# Mutating a nanobody against a VOC family protein

The target is a VOC family protein: MHAINWFEIPVLDLDRAIRFYETLFATPLQRTDCGGGMAIFPYQEGGVGGGLVQSDSISPAASGVLPYLNAKDGLDTLLGRLQTLGASITLPKTEISPEIGHIAIFIDSEGNRIGLHQEP

Starting nanobody, numbered sequentially along the chain: ELQLVESGGGLVQAGGSLTVSCAASGFTFKKYVDGWSRQAPGKERELVAYIFFNGRTNYEDTVKGRFTISRDNAKNTLYLQMNSLKPEDTAMYYCAREDLANGFPDYWGQGTQVTVSG

Co-folded model of the target and the binder:
């Protein structure tokens, strides 16, 4: 059982956000065919998935809830891609402990504050 | 076998109401979105409304306030309640379910015809 079952990242411009996150994670996001205004991060059944949501009812914010996305390609690699994207890195690569690993925090193309976590 | 079967279409006068239904069977995945789309003759299929597995809904602007999408999980049935119908709403209405995990393709029904006269 996970503490979270699904997450949604609000976006103002879905196409711009898709380009940002596809570049960051070097993987395609799936735009929903029968439910417009969303793109889904790839995930496996039994894991935790989420998506980018363009909706009048939610808005990007640089404060509030802070999700830490999985830095599966390695945090150095992702930070390099963030720099190429021109994203603001508000917390640089930071070791929490040898057991927990490293984190970083950035502002995405939509203005959301997003964390990254690389396990050891 | 994975199936979506629409029903409840028919002829209705402008200003009237109609509910179409979509019975789903054979689905085992838990993270999905259900949607209603419609296609008028000579036009491309367009999204009408959707409902996520968690209950979030969205509507095409021209149907907001008139149409309501809902799902009865005990019956595994998707509904579209259509009120204040206009001749422009005449179309074949299709339900669909998309598996949000693993990037599987969406599943579509065969459609149910809604015709609005007057």
């Amino acid at each position: 059982m996970h503490a979270i079952n699904w997450f949604e990242i609000p976006v103002l411009d879905l196409d711009r956000a898709i380009r940002f996150y596809e570049t960051l994670f070097a993987t395609p996001l799936q735009r929903t065919d029968c439910g417009g205004g969303m793109a889904i991060f790839p995930y496996q059944e039994g894991g935790v998935g989420g998506g980018l949501v363009q909706s009048d009812s939610i808005s990007p914010a640089a404060s509030g809830v802070l999700p830490y996305l999985n830095a599966k390609d390695g945090l150095d690699t992702l930070l390099g891609r963030l720099q190429t994207l021109g994203a603001s890195i508000t917390l640089p690569k930071t070791e929490i402990s040898p057991e927990i690993g490293h984190i970083a925090i950035f502002i995405d193309s939509e203005g959301n504050r997003i964390g990254l976590h690389q396990e050891p | 076998e994975l199936q979506l079967v629409e029903s409840g279409g028919g002829l209705v006068q402008a200003g009237g109401s109609l509910t179409v239904s979509c019975a789903a069977s054979g689905f085992t995945f838990k993270k999905y979105v259900d949607g209603w789309s419609r296609q008028a003759p000579g036009k491309e299929r367009e999204l009408v409304a959707y409902i996520f597995f968690n209950g979030r809904t969205n509507y095409e602007d021209t149907v907001k306030g008139r149409f309501t999408i809902s799902r009865d999980n005990a019956k595994n049935t998707l509904y579209l309640q259509m009120n204040s119908l206009k001749p422009e709403d005449t179309a074949m209405y299709y339900c669909a379910r998309e598996d949000l995990a693993n990037g599987f393709p969406d599943y579509w029904g065969q459609g149910t015809q809604v015709t609005v006269s007057g």

Every structure and binding outcome here is predicted rather than measured.

## Round 1: F to G at position 104, P to K at position 105

Both mutations sit in CDR3. The starting binder has no reliable placement, so the old contacts are unknown. This variant is predicted to bind more tightly and becomes the parent sequence. G104 grazes target Q30, while K105 makes no consistent contact. The loop may fit better without the bulky ring or rigid proline, but neither mutation is tested alone.

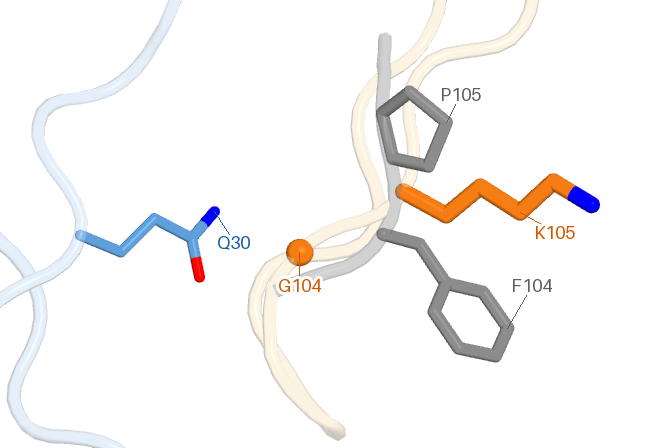
F to G at position 104 and P to K at position 105 with target Q30, showing old side chains in gray, new in orange and target residues in blue. These views use one predicted model apiece and draw its polar contacts as dashes; the discussion ignores those that don't recur across predictions.

## Round 2: D to M at position 34, A to N at position 96

Binder D34 (CDR1) and A96 (CDR3) both brush target C34. Together, the mutations sharply reduce predicted affinity, and the parent stays. No convincing complex forms, and the faint original contacts don't explain why.

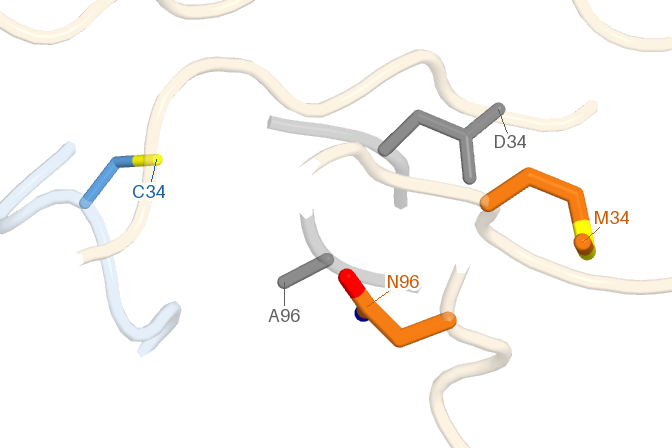
D to M at position 34 and A to N at position 96, with target C34.

## Round 3: D to E at position 34, G to V at position 104

Binder D34 and G104 lightly touch target C34 and Q30, respectively. Predicted binding is on par with the parent sequence, which stays. E34 still grazes C34, while V104 packs against target Q30 and I40 and makes a backbone hydrogen bond to Q30. Losses may offset this: binder E98 and D99 stop bonding to Q30, and D106 leaves target D33.

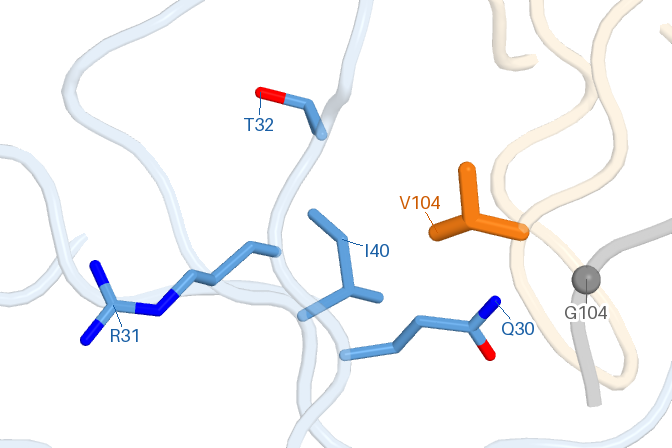
G to V at position 104, with target Q30, R31, T32 and I40.

## Round 4: K to F at position 31

K31 in CDR1 rests against target W6. The variant performs like the parent in the model and is not kept. F31 touches both W6 and target N5, perhaps balancing the loss of binder D99's backbone bond to target Q30.

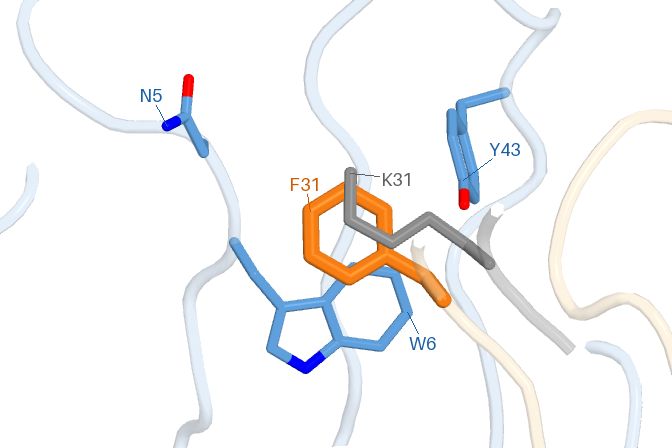
K to F at position 31, with target N5, W6 and Y43.

## Round 5: F to I at position 53

F53 in CDR2 also lies against target W6. The prediction is much looser binding, so the mutation is dropped. The binder no longer docks reliably, suggesting that a branched aliphatic side chain cannot replace a flat ring against tryptophan.

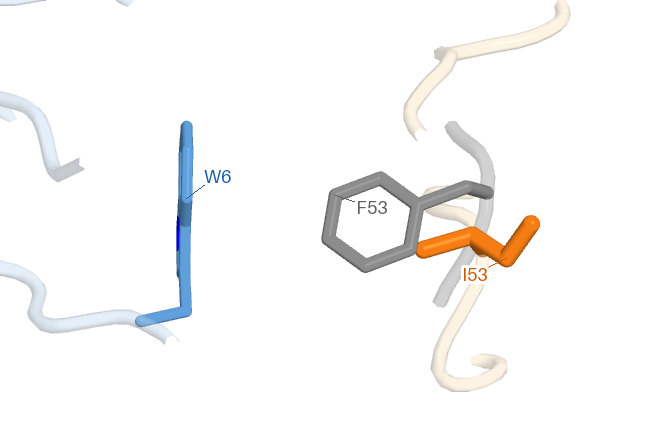
F to I at position 53, with target W6.

## Round 6: F to E at position 53, N to M at position 102

Binder F53 contacts target W6. N102 in CDR3 pairs backbone to backbone with target Y43 and hydrogen-bonds to the backbone of target E45. The variant is predicted to bind far less tightly and is discarded. It has no dependable pose. Given round 5, losing the ring could be enough, leaving M102's effect unknown.

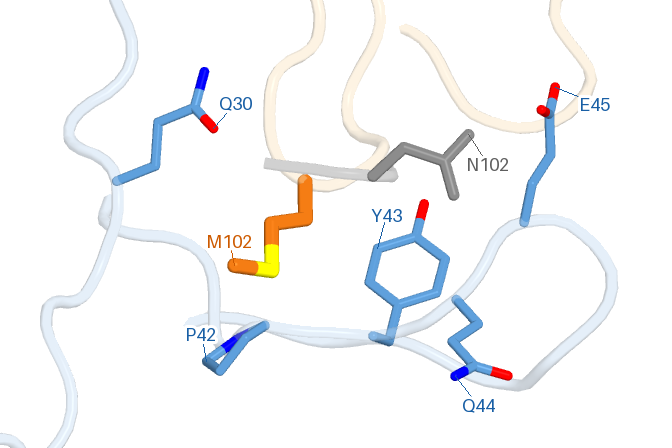
N to M at position 102, with target Q30 and P42 through E45.

## Round 7: E to S at position 98

E98 in CDR3 lies along target T32, D33 and C34, hydrogen-bonding to target Q30 and the D33 backbone despite D33's like charge. The mutation reduces predicted affinity and is dropped. Docking becomes uncertain, probably because serine is too short to span these contacts.

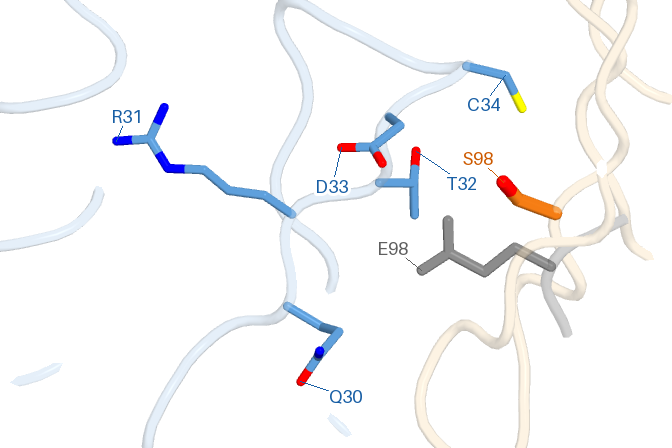
E to S at position 98, with target Q30 through C34.

## Round 8: G to S at position 35

Binder G35 in CDR1 just reaches target C34. Computed binding matches the parent sequence, which stays. S35 sits more fully against C34, apparently adding too little to matter.

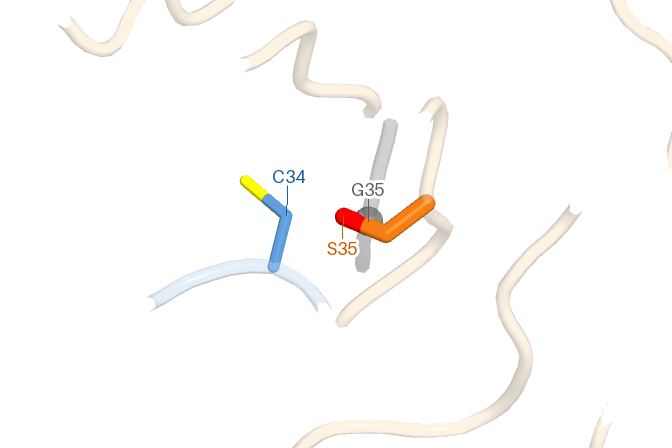
G to S at position 35, with target C34.

## Round 9: E to Y at position 98, A to N at position 101

In CDR3, E98 bonds to target Q30 and the D33 backbone, while A101 nestles against target Y43 and E45. The variant falls far below the parent in the prediction and is discarded. No clear binding mode remains. Losing E98's hydrogen bonds is a plausible cause, as in round 7, though N101 may contribute.

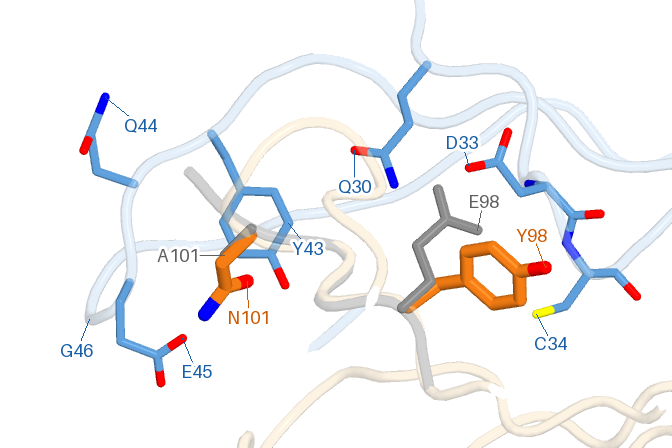
E to Y at position 98 and A to N at position 101, overlaid on the earlier design's pose, with target Q30, D33, Y43 and E45.

## Round 10: A to Y at position 96

Binder A96 skims target C34. The variant is expected to bind much like the parent, which stays. Y96 also only skims C34, and binder Y50 loses contact with target G35. The extra bulk seems tolerated but unproductive.

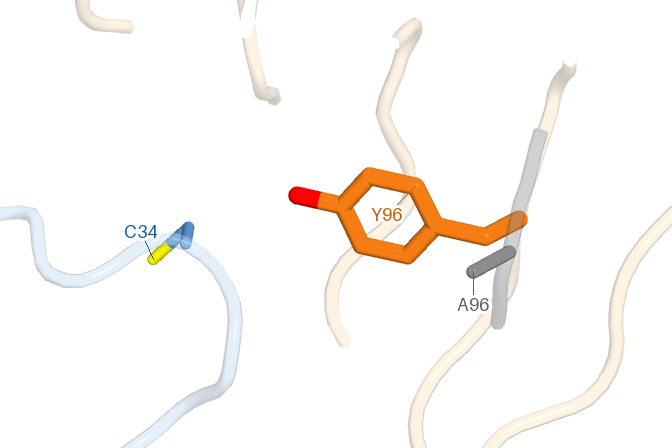
A to Y at position 96, with target C34.

## Round 11: V to L at position 33

V33 in CDR1 packs against target T32 and C34. The variant is predicted to bind about as tightly and is not kept. L33 has the same partners, so either aliphatic residue seems adequate.

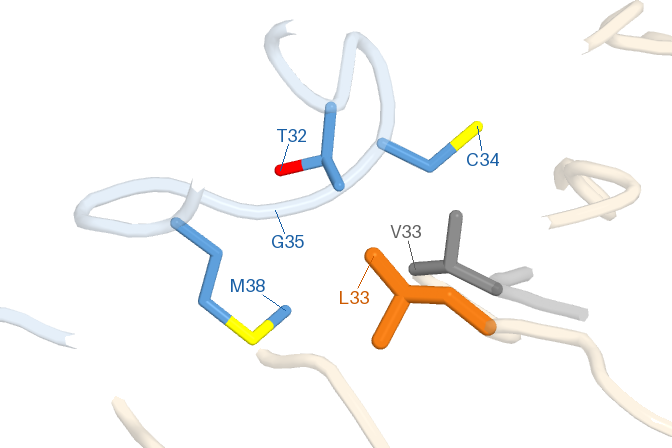
V to L at position 33, with target T32, C34, G35 and M38.

## Round 12: D to E at position 106

D106 in CDR3 presses against target D33, acid beside acid. The mutation is neutral for predicted affinity, and the parent stays. E106 keeps both the contact and the charge, so any repulsion presumably persists.

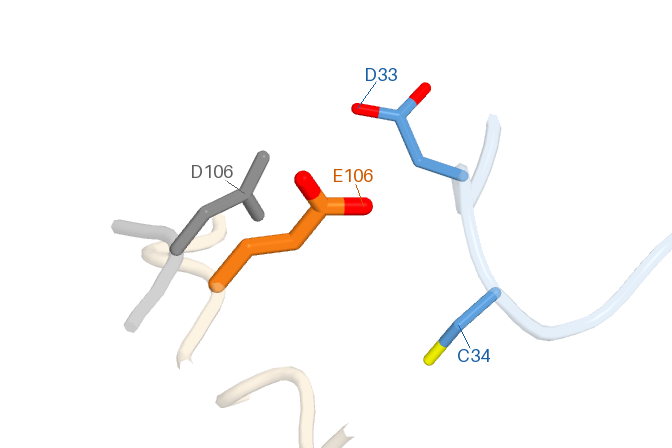
D to E at position 106, with target D33 and C34.

## Round 13: F to W at position 52, F to S at position 53

In CDR2, F52 rests on target M38 and F53 on target W6. Modelled binding is far weaker, and the pair is dropped. The binder has no credible placement. Removing the ring at 53 may again be responsible, although W52 could also crowd its site.

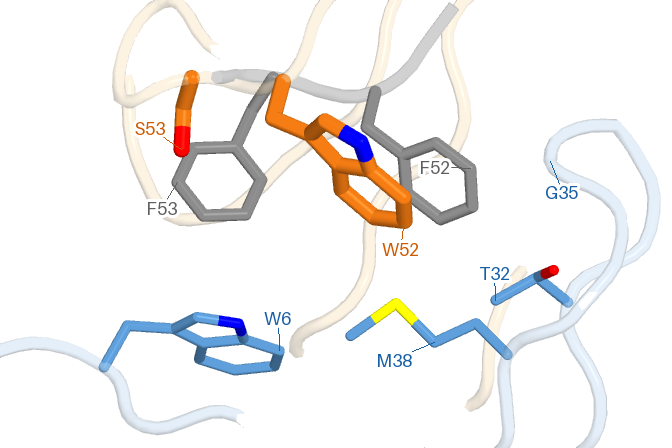
F to W at position 52 and F to S at position 53, with target W6, T32, G35 and M38.

## Round 14: D to T at position 106

Binder D106 still faces the like charge of target D33. The variant outperforms the parent in the prediction and becomes the new parent sequence. T106 keeps the packing and hydrogen-bonds to D33. The likely gain is replacing repulsion with a neutral hydroxyl donor, which glutamate cannot offer.

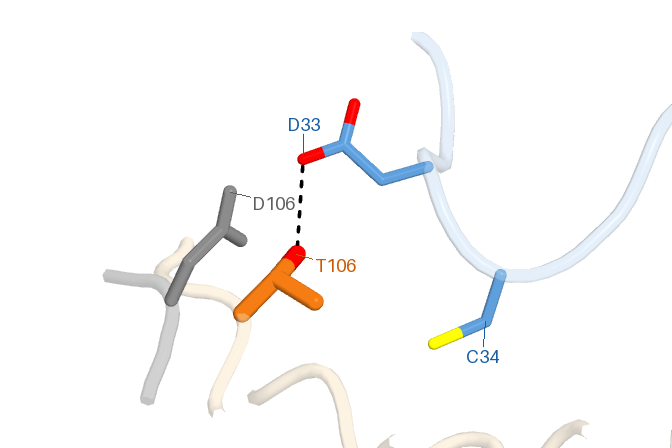
D to T at position 106, with target D33 and C34.

## Round 15: F to W at position 53, A to S at position 96

Binder F53 leans on target W6, and A96 grazes target C34. Binding is predicted to loosen, so neither mutation is kept. Both new residues retain those contacts, but binder D99 loses its backbone bond to target Q30. An aromatic at 53 may preserve docking, though either mutation could cause the decline.

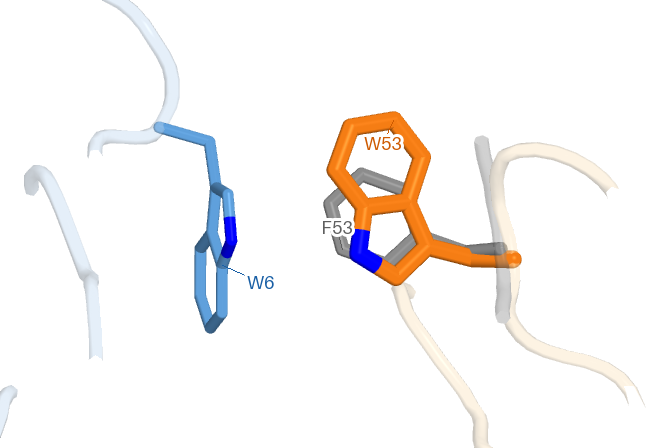
F to W at position 53, with target W6.

## Round 16: L to Y at position 100

L100 in CDR3 tucks against target W6 and I40. The variant is predicted to bind much less tightly and is discarded. It finds no settled pose, possibly because tyrosine is too large or polar for this hydrophobic patch.

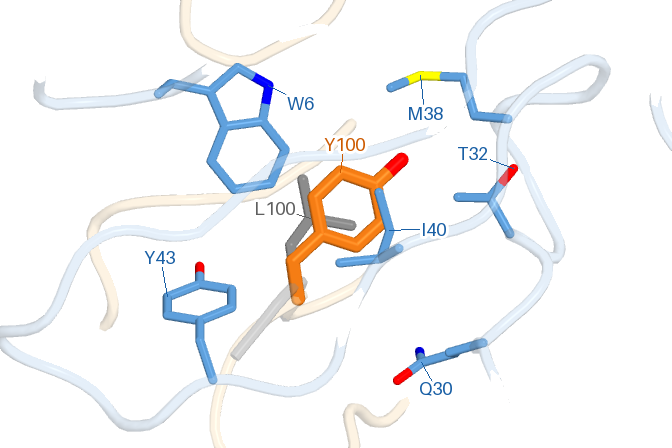
L to Y at position 100, with target W6, M38, I40 and Y43.

## Round 17: N to G at position 58

N58 in CDR2 has no consistent target contact. The mutation enhances predicted affinity and joins the parent sequence. G58 has no lasting contact either, but binder V33 and F52 gain packing on target T32, and N54 gains a hydrogen bond to target E8. Binder G104 loses a backbone bond to target Q30. The effect looks indirect, with glycine perhaps letting CDR2 settle differently.

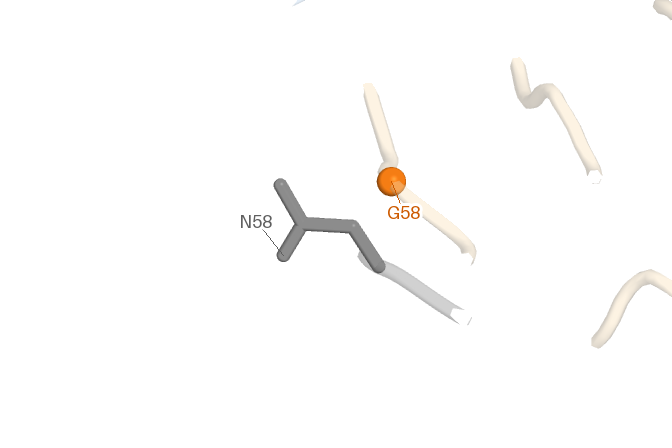
N to G at position 58, with no target residue close enough to draw.

## Round 18: N to S at position 102

Binder N102 bonds to the backbones of target Y43 and E45 and packs against E45. Computed binding is level with the parent, which stays. S102 loses the E45 contacts but keeps the backbone pairing, and both it and binder A101 add hydrogen bonds to Y43, apparently an even trade.

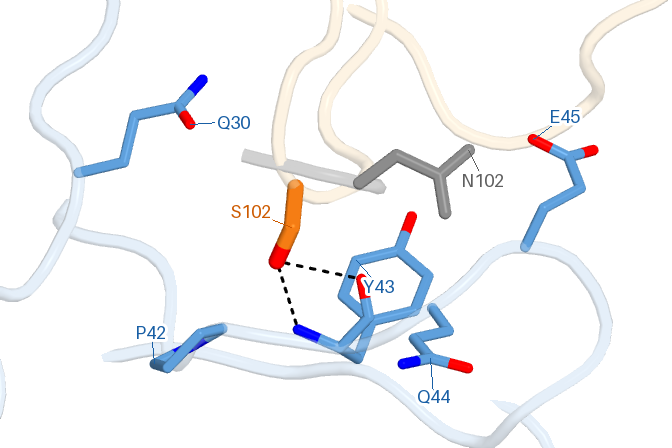
N to S at position 102, with target Q30 and P42 through E45.

## Round 19: A to R at position 101

Binder A101 sits against target Y43 and E45. The variant underperforms the parent in the model and is dropped. R101 forms a salt bridge with E45 but gives up that packing. Binder V33 also leaves target T32, and E98 and D99 lose their bonds to target Q30. The long side chain probably displaces the loop.

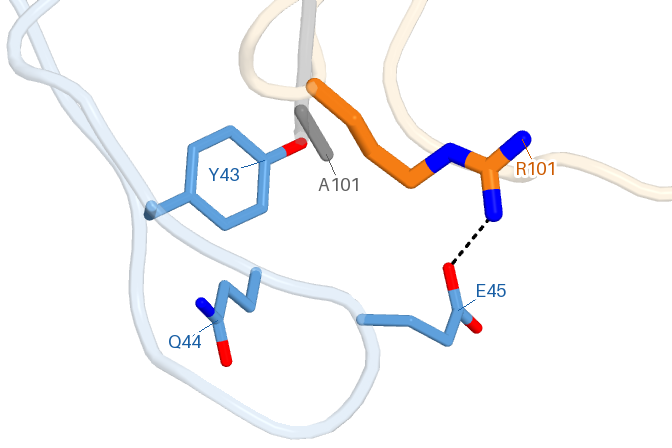
A to R at position 101, with target Y43, Q44 and E45.

## The resulting design

The best design comes from round 17, carries G58, G104, K105 and T106, and is predicted to bind far better than the start, with moderate confidence in its interface.

Final sequence: ELQLVESGGGLVQAGGSLTVSCAASGFTFKKYVDGWSRQAPGKERELVAYIFFNGRTGYEDTVKGRFTISRDNAKNTLYLQMNSLKPEDTAMYYCAREDLANGGKTYWGQGTQVTVSG

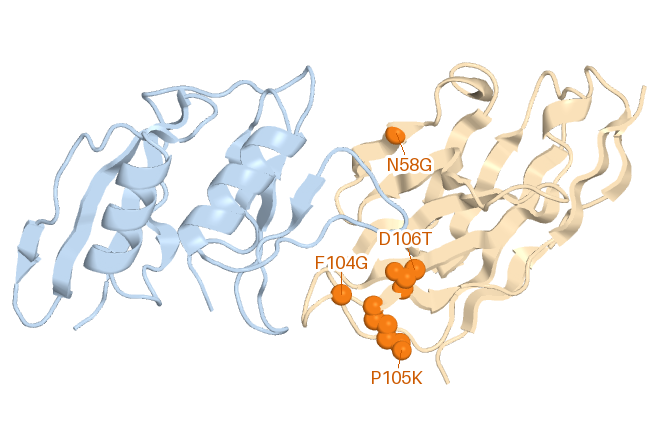
The final complex, with the target pale blue, the binder pale orange and side chains that differ from the start as orange spheres.

## What this target wants

The predictions favor close hydrophobic packing around target W6 and I40, supplied by binder F53 and L100. Along target Q30 to C34, they favor hydrogen bonding, with a long glutamate at binder position 98 and a neutral donor such as threonine at 106. Small alanine at 101 suits target Y43 and E45, while either N or S at 102 maintains the backbone pairing.

Glycine at 58 and the G104/K105 pair also help in the models, probably through loop shape. Binder L47, Y50 and F52 cover the target stretch from T32 to M38, and N54 and R56 meet target E8 with a hydrogen bond and a salt bridge, though none of these is mutated alone.

Extra bulk at binder positions 31, 33, 35 or 96 brings no predicted gain. The predictions argue against removing the ring at 53, shortening 98, enlarging 100 or 101, and leaving an acid at 106 beside target D33.